# A nanobody against a plasmid stabilization protein

Target, a plasmid stabilization protein from Alphaproteobacteria (possibly one domain of it): MKEIEFTSAAVRQWRKLSAATRAQIDLKLKTFAETGAGDVKALKGVSGMRLRSGDWRVLFTMTGNTITVHAVGHRREIYD

Starting nanobody: DVQLVESGGGLVQPGGSLRLSCAASGFTFSRSGMGWFRQAPGKEREFIGAINGLDGSTYYADSEQGRFTISRDNSKNTLYLQMNSLRPEDTAVYYCAKGRSSFLPMTKPEDYAYWGQGTLVTVSS

Predicted structure:
């Protein structure tokens, strides 16, 4: 399983989420880190990837064996 | 390279206390999630508790809450497990482990990337 790190900004966004949303995203992140499975797309015009979990989005980069989460939020907020 | 070495195990009477140490090297200790597990003979590795790598908060398995305390000393790169009110059913090999995330909850063995060799705790009269 790849390692998963969060930026300070992503930690702050995560803490605003409900417990149910955290559990959902936690499972999806760990599944992706272990198997590569998930609803993932490359971001346009910048380096990085987007993982979808229902109405929620996780923006991340991968370097070596590490996934770095830069942002987590609702689809309406992430695209604004 | 990552190394984890547990120590402080031994024989203790029921009702006694014991403090286990985990000496760590080869990674940034102060920013790493770390956990304690135990394995009794014939049983699966059981989660005891963990410390979050970012803020140092601790969390424990429901069955161990109140008797065991996890702490760390970042100046010595050492993780501790203080065990009180020990019972014969606490007899097991105790392991420390380095998590795969500094932040996410890590309560399962697969959430941990590196393991120590373990230290035996025997609780018996």
């Amino acid at each position: 399983m790849k390692e998963i790190e969060f930026t300070s900004a992503a930690v702050r966004q995560w803490r605003k989420l409900s417990a149910a949303t955290r559990a959902q995203i936690d499972l999806k992140l760990k599944t992706f880190a272990e198997t590569g499975a998930g609803d993932v797309k490359a971001l346009k015009g910048v380096s990085g990837m987007r993982l979808r979990s229902g109405d929620w989005r996780v923006l991340f980069t991968m370097t070596g064996n590490t996934i770095t989460v830069h942002a987590v939020g609702h689809r309406r907020e992430i695209y604004d | 390279d990552v190394q984890l070495v547990e120590s402080g195990g031994g024989l203790v009477q029921p009702g006694g206390s014991l403090r286990l140490s985990c000496a760590a090297s080869g990674f940034t200790f102060s920013r790493s999630g770390m956990g304690w597990f135990r394995q009794a003979p014939g049983k699966e590795r059981e989660f005891i508790g963990a410390i979050n790598g970012l803020d140092g908060s601790t969390y424990y398995a429901d069955s161990e809450q109140g008797r065991f305390t996890i702490s760390r000393d970042n100046s010595k790169n050492t993780l501790y497990l203080q065990m009180n009110s020990l019972r014969p059913e606490d007899t097991a090999v105790y392991y420390c482990a380095k998590g795969r995330s500094s932040f996410l909850p890590m309560t399962k063995p697969e959430d941990y990337a590196y393991w120590g060799q373990g230290t035996l705790v025997t609780v018996s009269s």

The site comprised the target's N-terminal segment, including strand residues Glu3, Ile4 and Phe6, and helical surface bearing Val11, Trp14, Arg15 and Lys30. It offered hydrophobic side chains, flanking charges and accessible backbone. Structures and effects on binding alike were a prediction model's informed guesses, not measurements. Numbering is sequential along each chain and follows no antibody scheme.

The starting binder, our first incumbent, made contact mainly through CDR3. Its Arg100 and Ser101 lay along the target's strand, while its Phe103 and Leu104 covered the hydrophobic patch. Binder residues Asp55, Lys98 and Asp111 formed salt bridges with target Arg15, Glu3 and Lys30, respectively. Each candidate was built from the incumbent, the best design so far.

## CDR3 along the strand and hydrophobic patch

Phe103Trp made the binder inferior to the incumbent in predicted binding. Phe103 had rested against target Phe6, Val11 and Trp14. The larger indole may have fitted poorly there, but the candidate could not be placed reliably enough to tell.

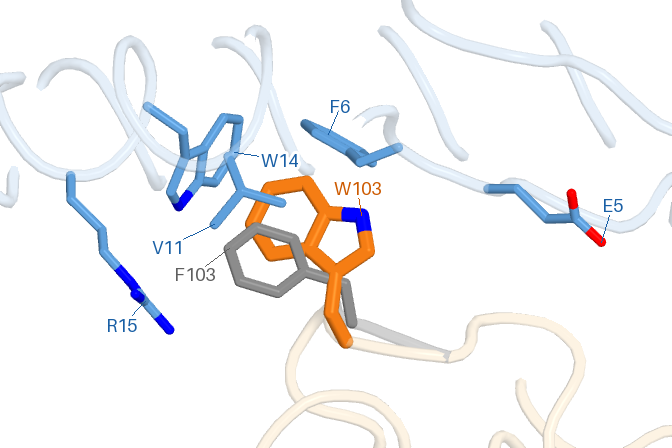
Phe103Trp overlaid on the incumbent's pose, with the old side chain gray, the new one orange, and target residues including Phe6, Val11 and Trp14 blue. Each close-up shows one of several predicted models, with close polar atoms joined by dashes; the text goes by what most predictions agree on, which may be fewer bonds.

The candidate with Arg100Met, Ser101Ile and Pro105Glu was modelled as a far worse binder than the incumbent. Arg100 had hydrogen-bonded to the backbone of target Met1 and Ile4, Ser101 to that of Ile4, and the Pro105 backbone to target Lys30. No dependable pose emerged. Lost polar side chains or a loosened loop could have been responsible.

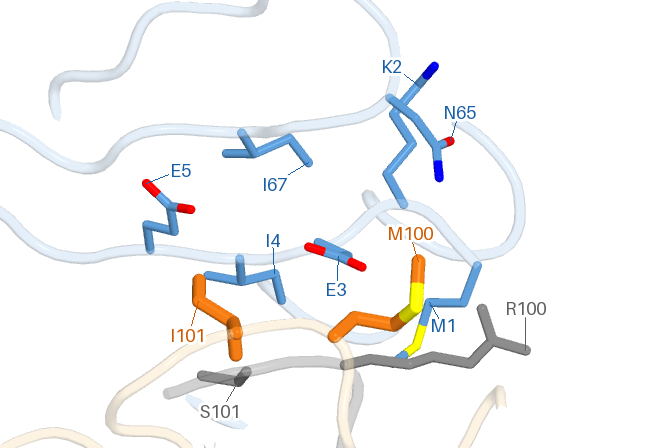
Arg100Met and Ser101Ile on the incumbent's pose, near target Met1, Glu3 and Ile4.

Leu104Gly yielded a binder predicted to grip the target far less firmly. Leucine had nestled among target Ile4, Phe6, Trp14 and Lys30. The new arrangement was uncertain, but glycine probably left a hydrophobic gap and made the loop more flexible.

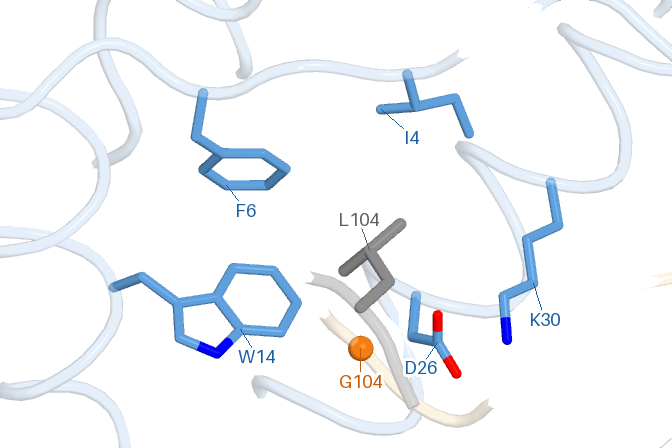
Leu104Gly on the incumbent's pose, with target Ile4, Phe6, Trp14 and Lys30.

With Arg100Trp, Phe103Val and Leu104Arg, binding was expected to fall sharply. These mutations removed arginine's hydrogen bond to target Met1, shrank one side chain on the hydrophobic patch and put a charge in place of another. Any of these could have hurt, and the candidate had no trustworthy pose.

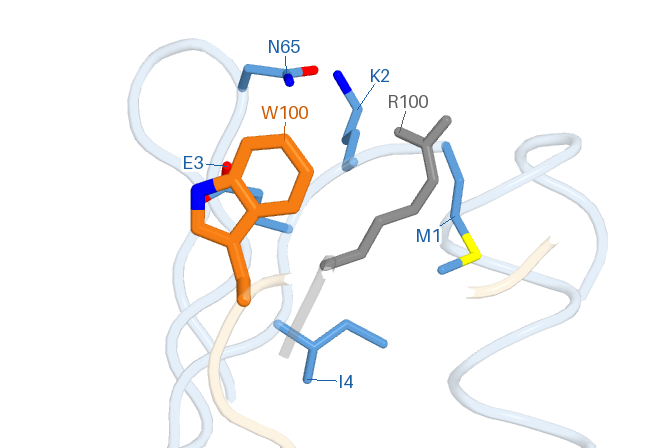
Arg100Trp on the incumbent's pose, beside target Met1, Glu3 and Ile4.

Arg100Phe, Ser101Ile and Pro105Arg together made the binder far inferior in computed binding. Its placement was unresolved. The side chains that had hydrogen-bonded to the target's backbone were gone, and a positive charge at 105 might have been unwelcome near target Lys30. The starting design remained the incumbent.

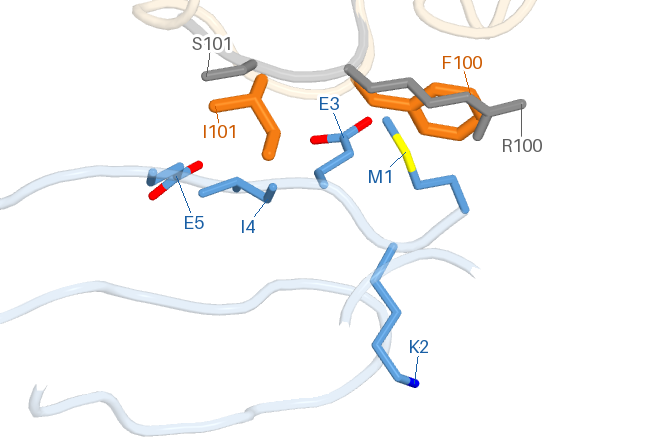
Arg100Phe and Ser101Ile on the incumbent's pose, along target Met1 to Glu5.

The Ser102Pro candidate was predicted to be a far better binder and became the incumbent. Serine had only grazed target Ile4 and Glu5, whereas proline pressed against Ile4 and Phe6. Its nonpolar ring plausibly suited that surface while also restraining the loop.

The pose shifted as well. Binder Arg31 gained a hydrogen bond to the backbone of target Phe6 and contact with Thr7 and Ser8. Binder Ser101 lost its hydrogen bond, and Phe103 left target Val11 and Trp14 to lie against Ile4, Asp26 and Leu29. One mutation had thus altered the roles of residues well beyond itself.

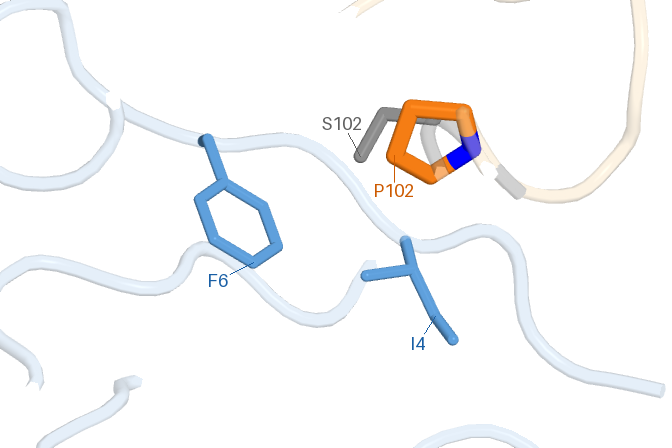
Ser102Pro beside target Ile4 and Phe6, with the old binder laid onto the new pose.

## CDR1 at the end of the strand

Arg31Met yielded a binder expected to hold the target far less firmly than the new incumbent. Methionine preserved the packing against target Thr7, Ser8 and Val11 but could not donate the hydrogen bond to the Phe6 backbone. This suggested that the bond mattered more than the packing.

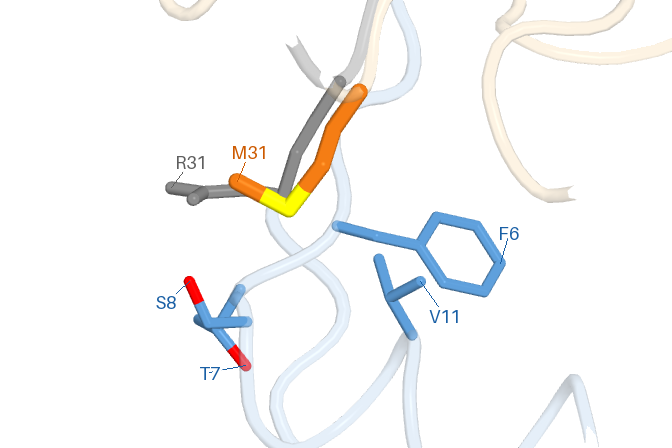
Arg31Met with target Phe6, Thr7, Ser8 and Val11.

With Arg31Ile, predicted binding dropped steeply. Isoleucine's short, branched side chain likewise had no donor for the backbone of target Phe6. Whether any packing survived was unclear, since the candidate could not be positioned with confidence.

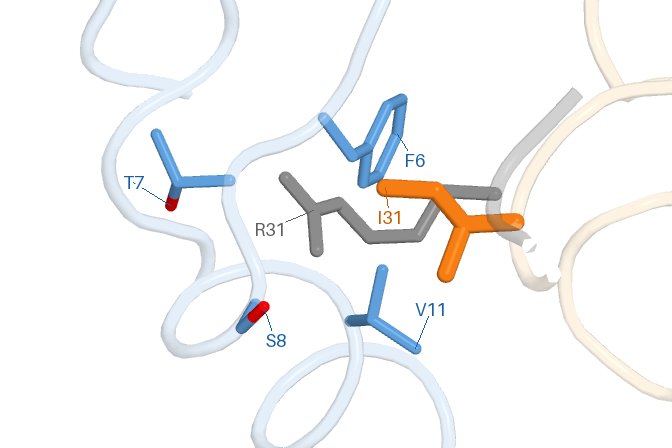
Arg31Ile beside target Phe6, Thr7, Ser8 and Val11.

Arg31Phe left the binder inferior to the incumbent in modelled binding. The ring touched target Ser8 and Val11 but gave up Thr7 and the hydrogen bond to Phe6. The contacts did not explain why it cost less than methionine. Arg31 was retained.

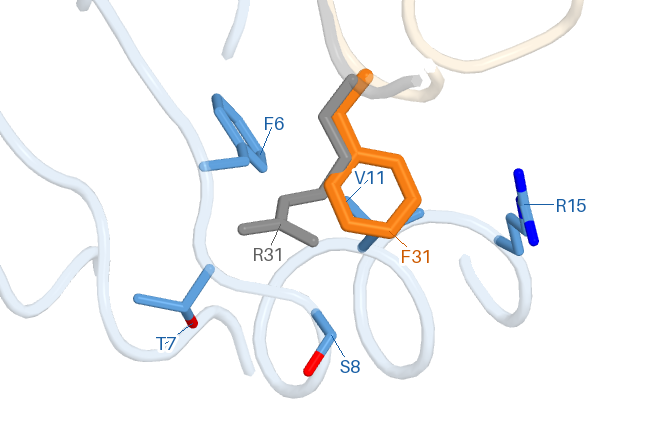
Arg31Phe with target Phe6, Ser8, Val11 and Arg15.

## Position 100 and the neighbouring loops

The candidate carrying Asn52Tyr, Asp55Ile and Arg100Leu was computed to be a far worse binder. In the incumbent, Asn52 had brushed target Trp14, and Asp55 had leaned on Trp14 while pairing with target Arg22. Arg100 had lain against target Met1 and bonded backbone to backbone with Ile4. Losing the salt bridge was one plausible cost, but the mutations came together and gave no reliable pose.

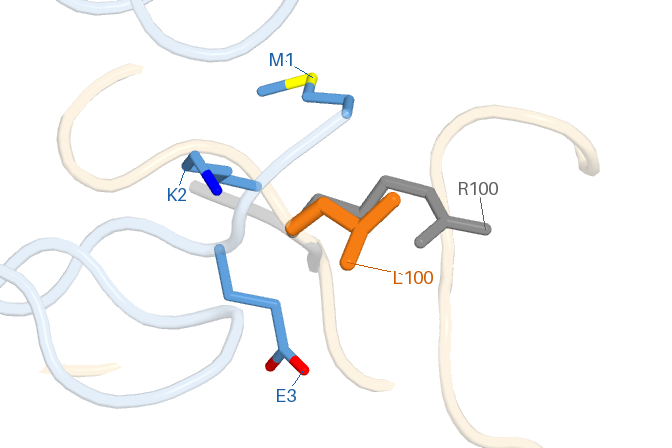
Arg100Leu on the incumbent's pose, near target Met1, Lys2 and Glu3.

Arg31His, Arg100Tyr and Phe103Lys yielded a binder predicted to grip less firmly. It adopted a different pose, in which Tyr100 paired its backbone with target Phe6 instead of Ile4, contacted Phe6 and Trp14, and hydrogen-bonded to Asp26. Neither His31 nor Lys103 kept a stable contact. The tyrosine's new interactions apparently did not make up for what was lost, and the incumbent stayed.

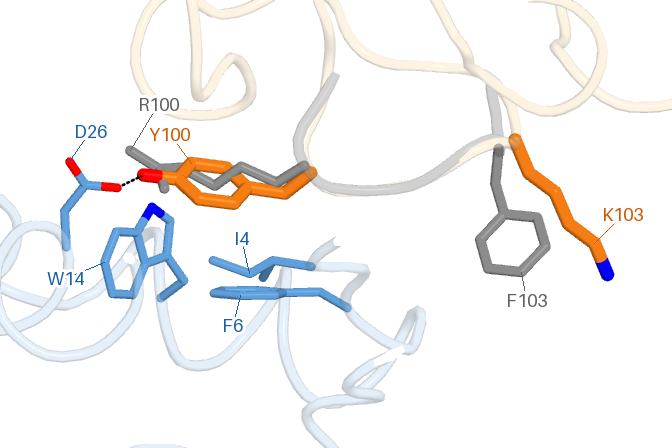
Arg100Tyr and Phe103Lys with target Ile4, Phe6, Trp14 and Asp26, the old binder laid onto the new pose.

## The loops between strand and helix

With Ser101Ile, binding was expected to increase, and this candidate became the incumbent. Serine had contacted only target Ile4, while isoleucine also reached Lys30, whose long aliphatic stem can pack against nonpolar groups. The same mutation had appeared in two poorly ranked combinations, but those carried other changes and were built on a design in which Ser101 still made a hydrogen bond.

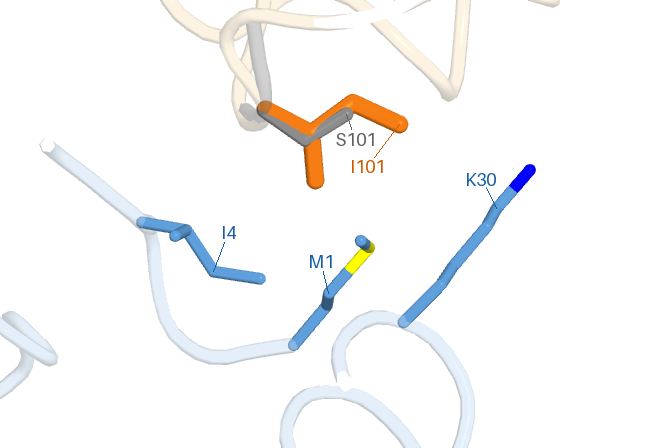
Ser101Ile with target Met1, Ile4 and Lys30.

Pro102Leu made the binder far inferior in predicted binding. Proline had sat against target Ile4 and Phe6, and the leucine candidate found no convincing pose. Since both serine and leucine fared worse than proline, its compact shape or backbone constraint probably mattered beyond simple hydrophobicity.

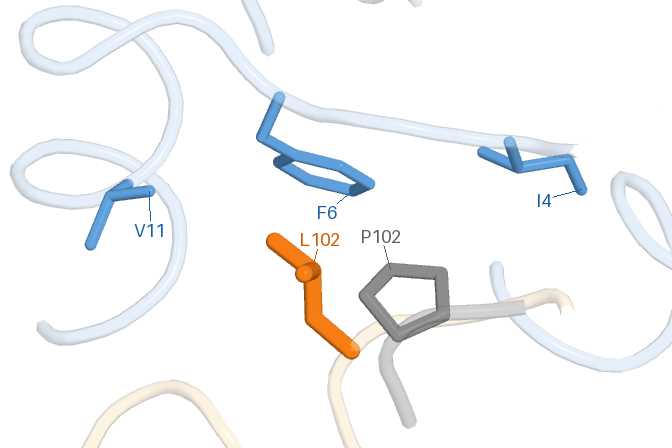
Pro102Leu with target Ile4, Phe6 and Val11.

The candidate combining Arg31Lys, Asn52Ser and Ile101Tyr was modelled as a better binder, and all three mutations were carried forward. Lys31 kept the hydrogen bond to the backbone of target Phe6 without arginine's packing. Ser52 made no lasting contact where asparagine had skimmed target Trp14. Tyr101 stayed against target Ile4 and Lys30 and added a hydrogen bond to Glu34. That bond was an attractive explanation, although no mutation was tested separately.

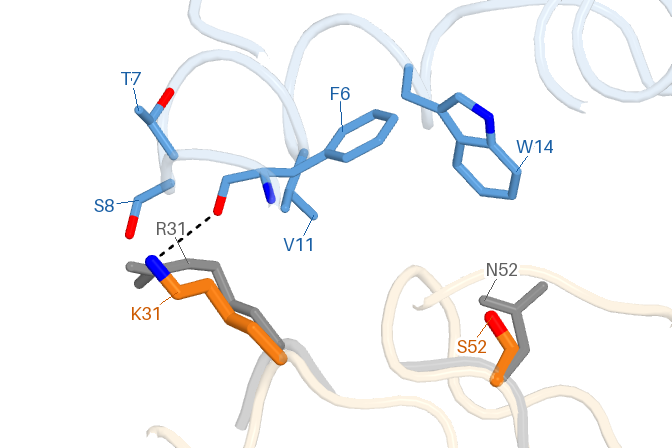
Arg31Lys and Asn52Ser with target Phe6, Thr7, Ser8, Val11 and Trp14.

Tyr101Asn yielded a binder computed to grip far less firmly than this new incumbent. Asparagine still touched target Ile4 but lost both Lys30 and Glu34. A polar group was apparently of little use on a side chain too short to reach the helix.

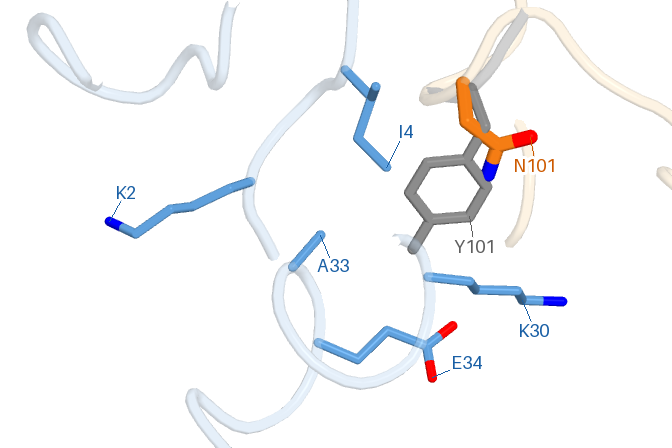
Tyr101Asn with target Ile4, Lys30 and Glu34.

With Tyr101His, binding was expected to decrease. Histidine contacted target Met1, Ile4 and Lys30 but made no hydrogen bond to Glu34. Elsewhere, binder Lys31 traded its hydrogen bond for packing against target Phe6 and Thr7, Arg100 lost contact with target Glu3, and Asp111 no longer sat near the like charge of target Glu34. Keeping a ring against Lys30 may have made the loss milder than with asparagine, though these other shifts blurred the comparison.

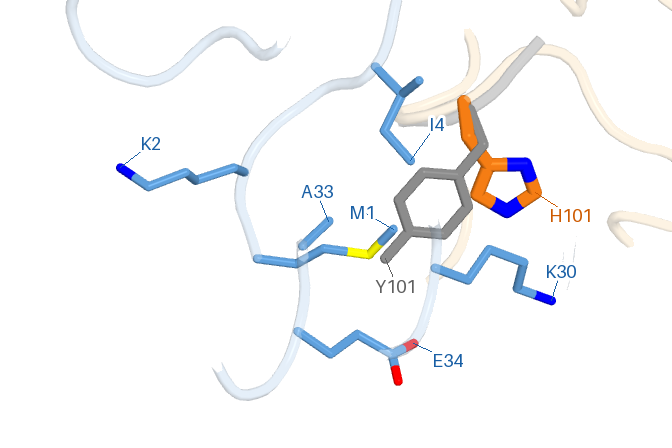
Tyr101His with target Met1, Ile4, Lys30 and Glu34.

Tyr101Ile, Pro105Leu and Met106Ser made the binder far inferior in modelled binding, with no well-defined pose. Isoleucine could not hydrogen-bond to target Glu34, yet it had served at this position before. Binder Pro105 and Met106 had made no persistent target contact, so the contacts did not account for the size of the loss. Those residues may have supported the loop's shape.

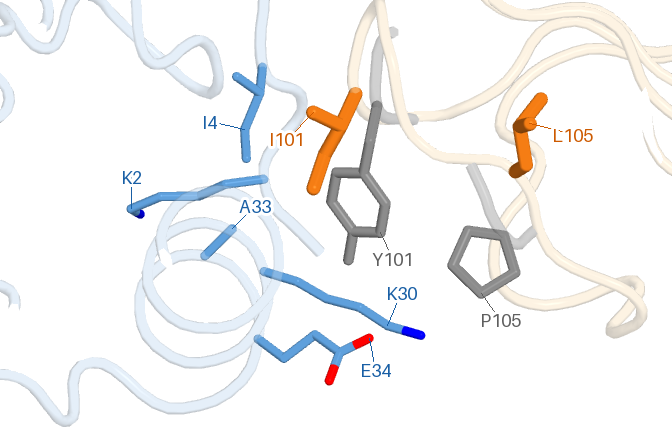
Tyr101Ile and Pro105Leu on the incumbent's pose, near target Ile4, Lys30 and Glu34.

## The whole interface

The best design carried Arg31Lys, Asn52Ser, Ser101Tyr and Ser102Pro relative to the start. It was predicted to bind far better than the starting nanobody, and its interface was modelled with confidence.

Final sequence: DVQLVESGGGLVQPGGSLRLSCAASGFTFSKSGMGWFRQAPGKEREFIGAISGLDGSTYYADSEQGRFTISRDNSKNTLYLQMNSLRPEDTAVYYCAKGRYPFLPMTKPEDYAYWGQGTLVTVSS

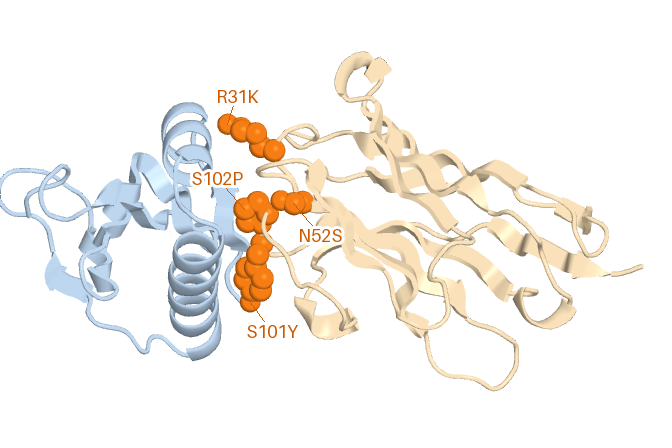
The final complex, with the target pale blue, the binder pale orange and the side chains that differ from the start as orange spheres.

The predictions favored a CDR3 that covered target Ile4 and Phe6 and reached across to the helix. Proline was strongly preferred at binder position 102. Position 101 did best with a side chain spanning target Ile4 and Lys30, and tyrosine also reached Glu34. Binder Phe103 lay against target Ile4, Phe6, Asp26, Leu29 and Lys30. At binder position 31, the favored residues were arginine and lysine, long hydrogen-bond donors able to reach the backbone of target Phe6.

Around this core, binder Arg100 paired its backbone with target Ile4, and Leu54 covered target Phe6 and Trp14. Binder Asp55, Lys98 and Asp111 formed salt bridges with target Arg22, Glu3 and Lys30, respectively. None of these supporting positions was mutated alone, so their individual worth remained uncertain.

The predictions disfavored nonpolar residues at 31, leucine at 102, and asparagine or histidine in place of Tyr101. In the starting pose they also disfavored tryptophan at 103 and glycine at 104. Every combination that replaced Arg100 or Pro105 ranked lower, which argued for keeping both without showing either to be essential.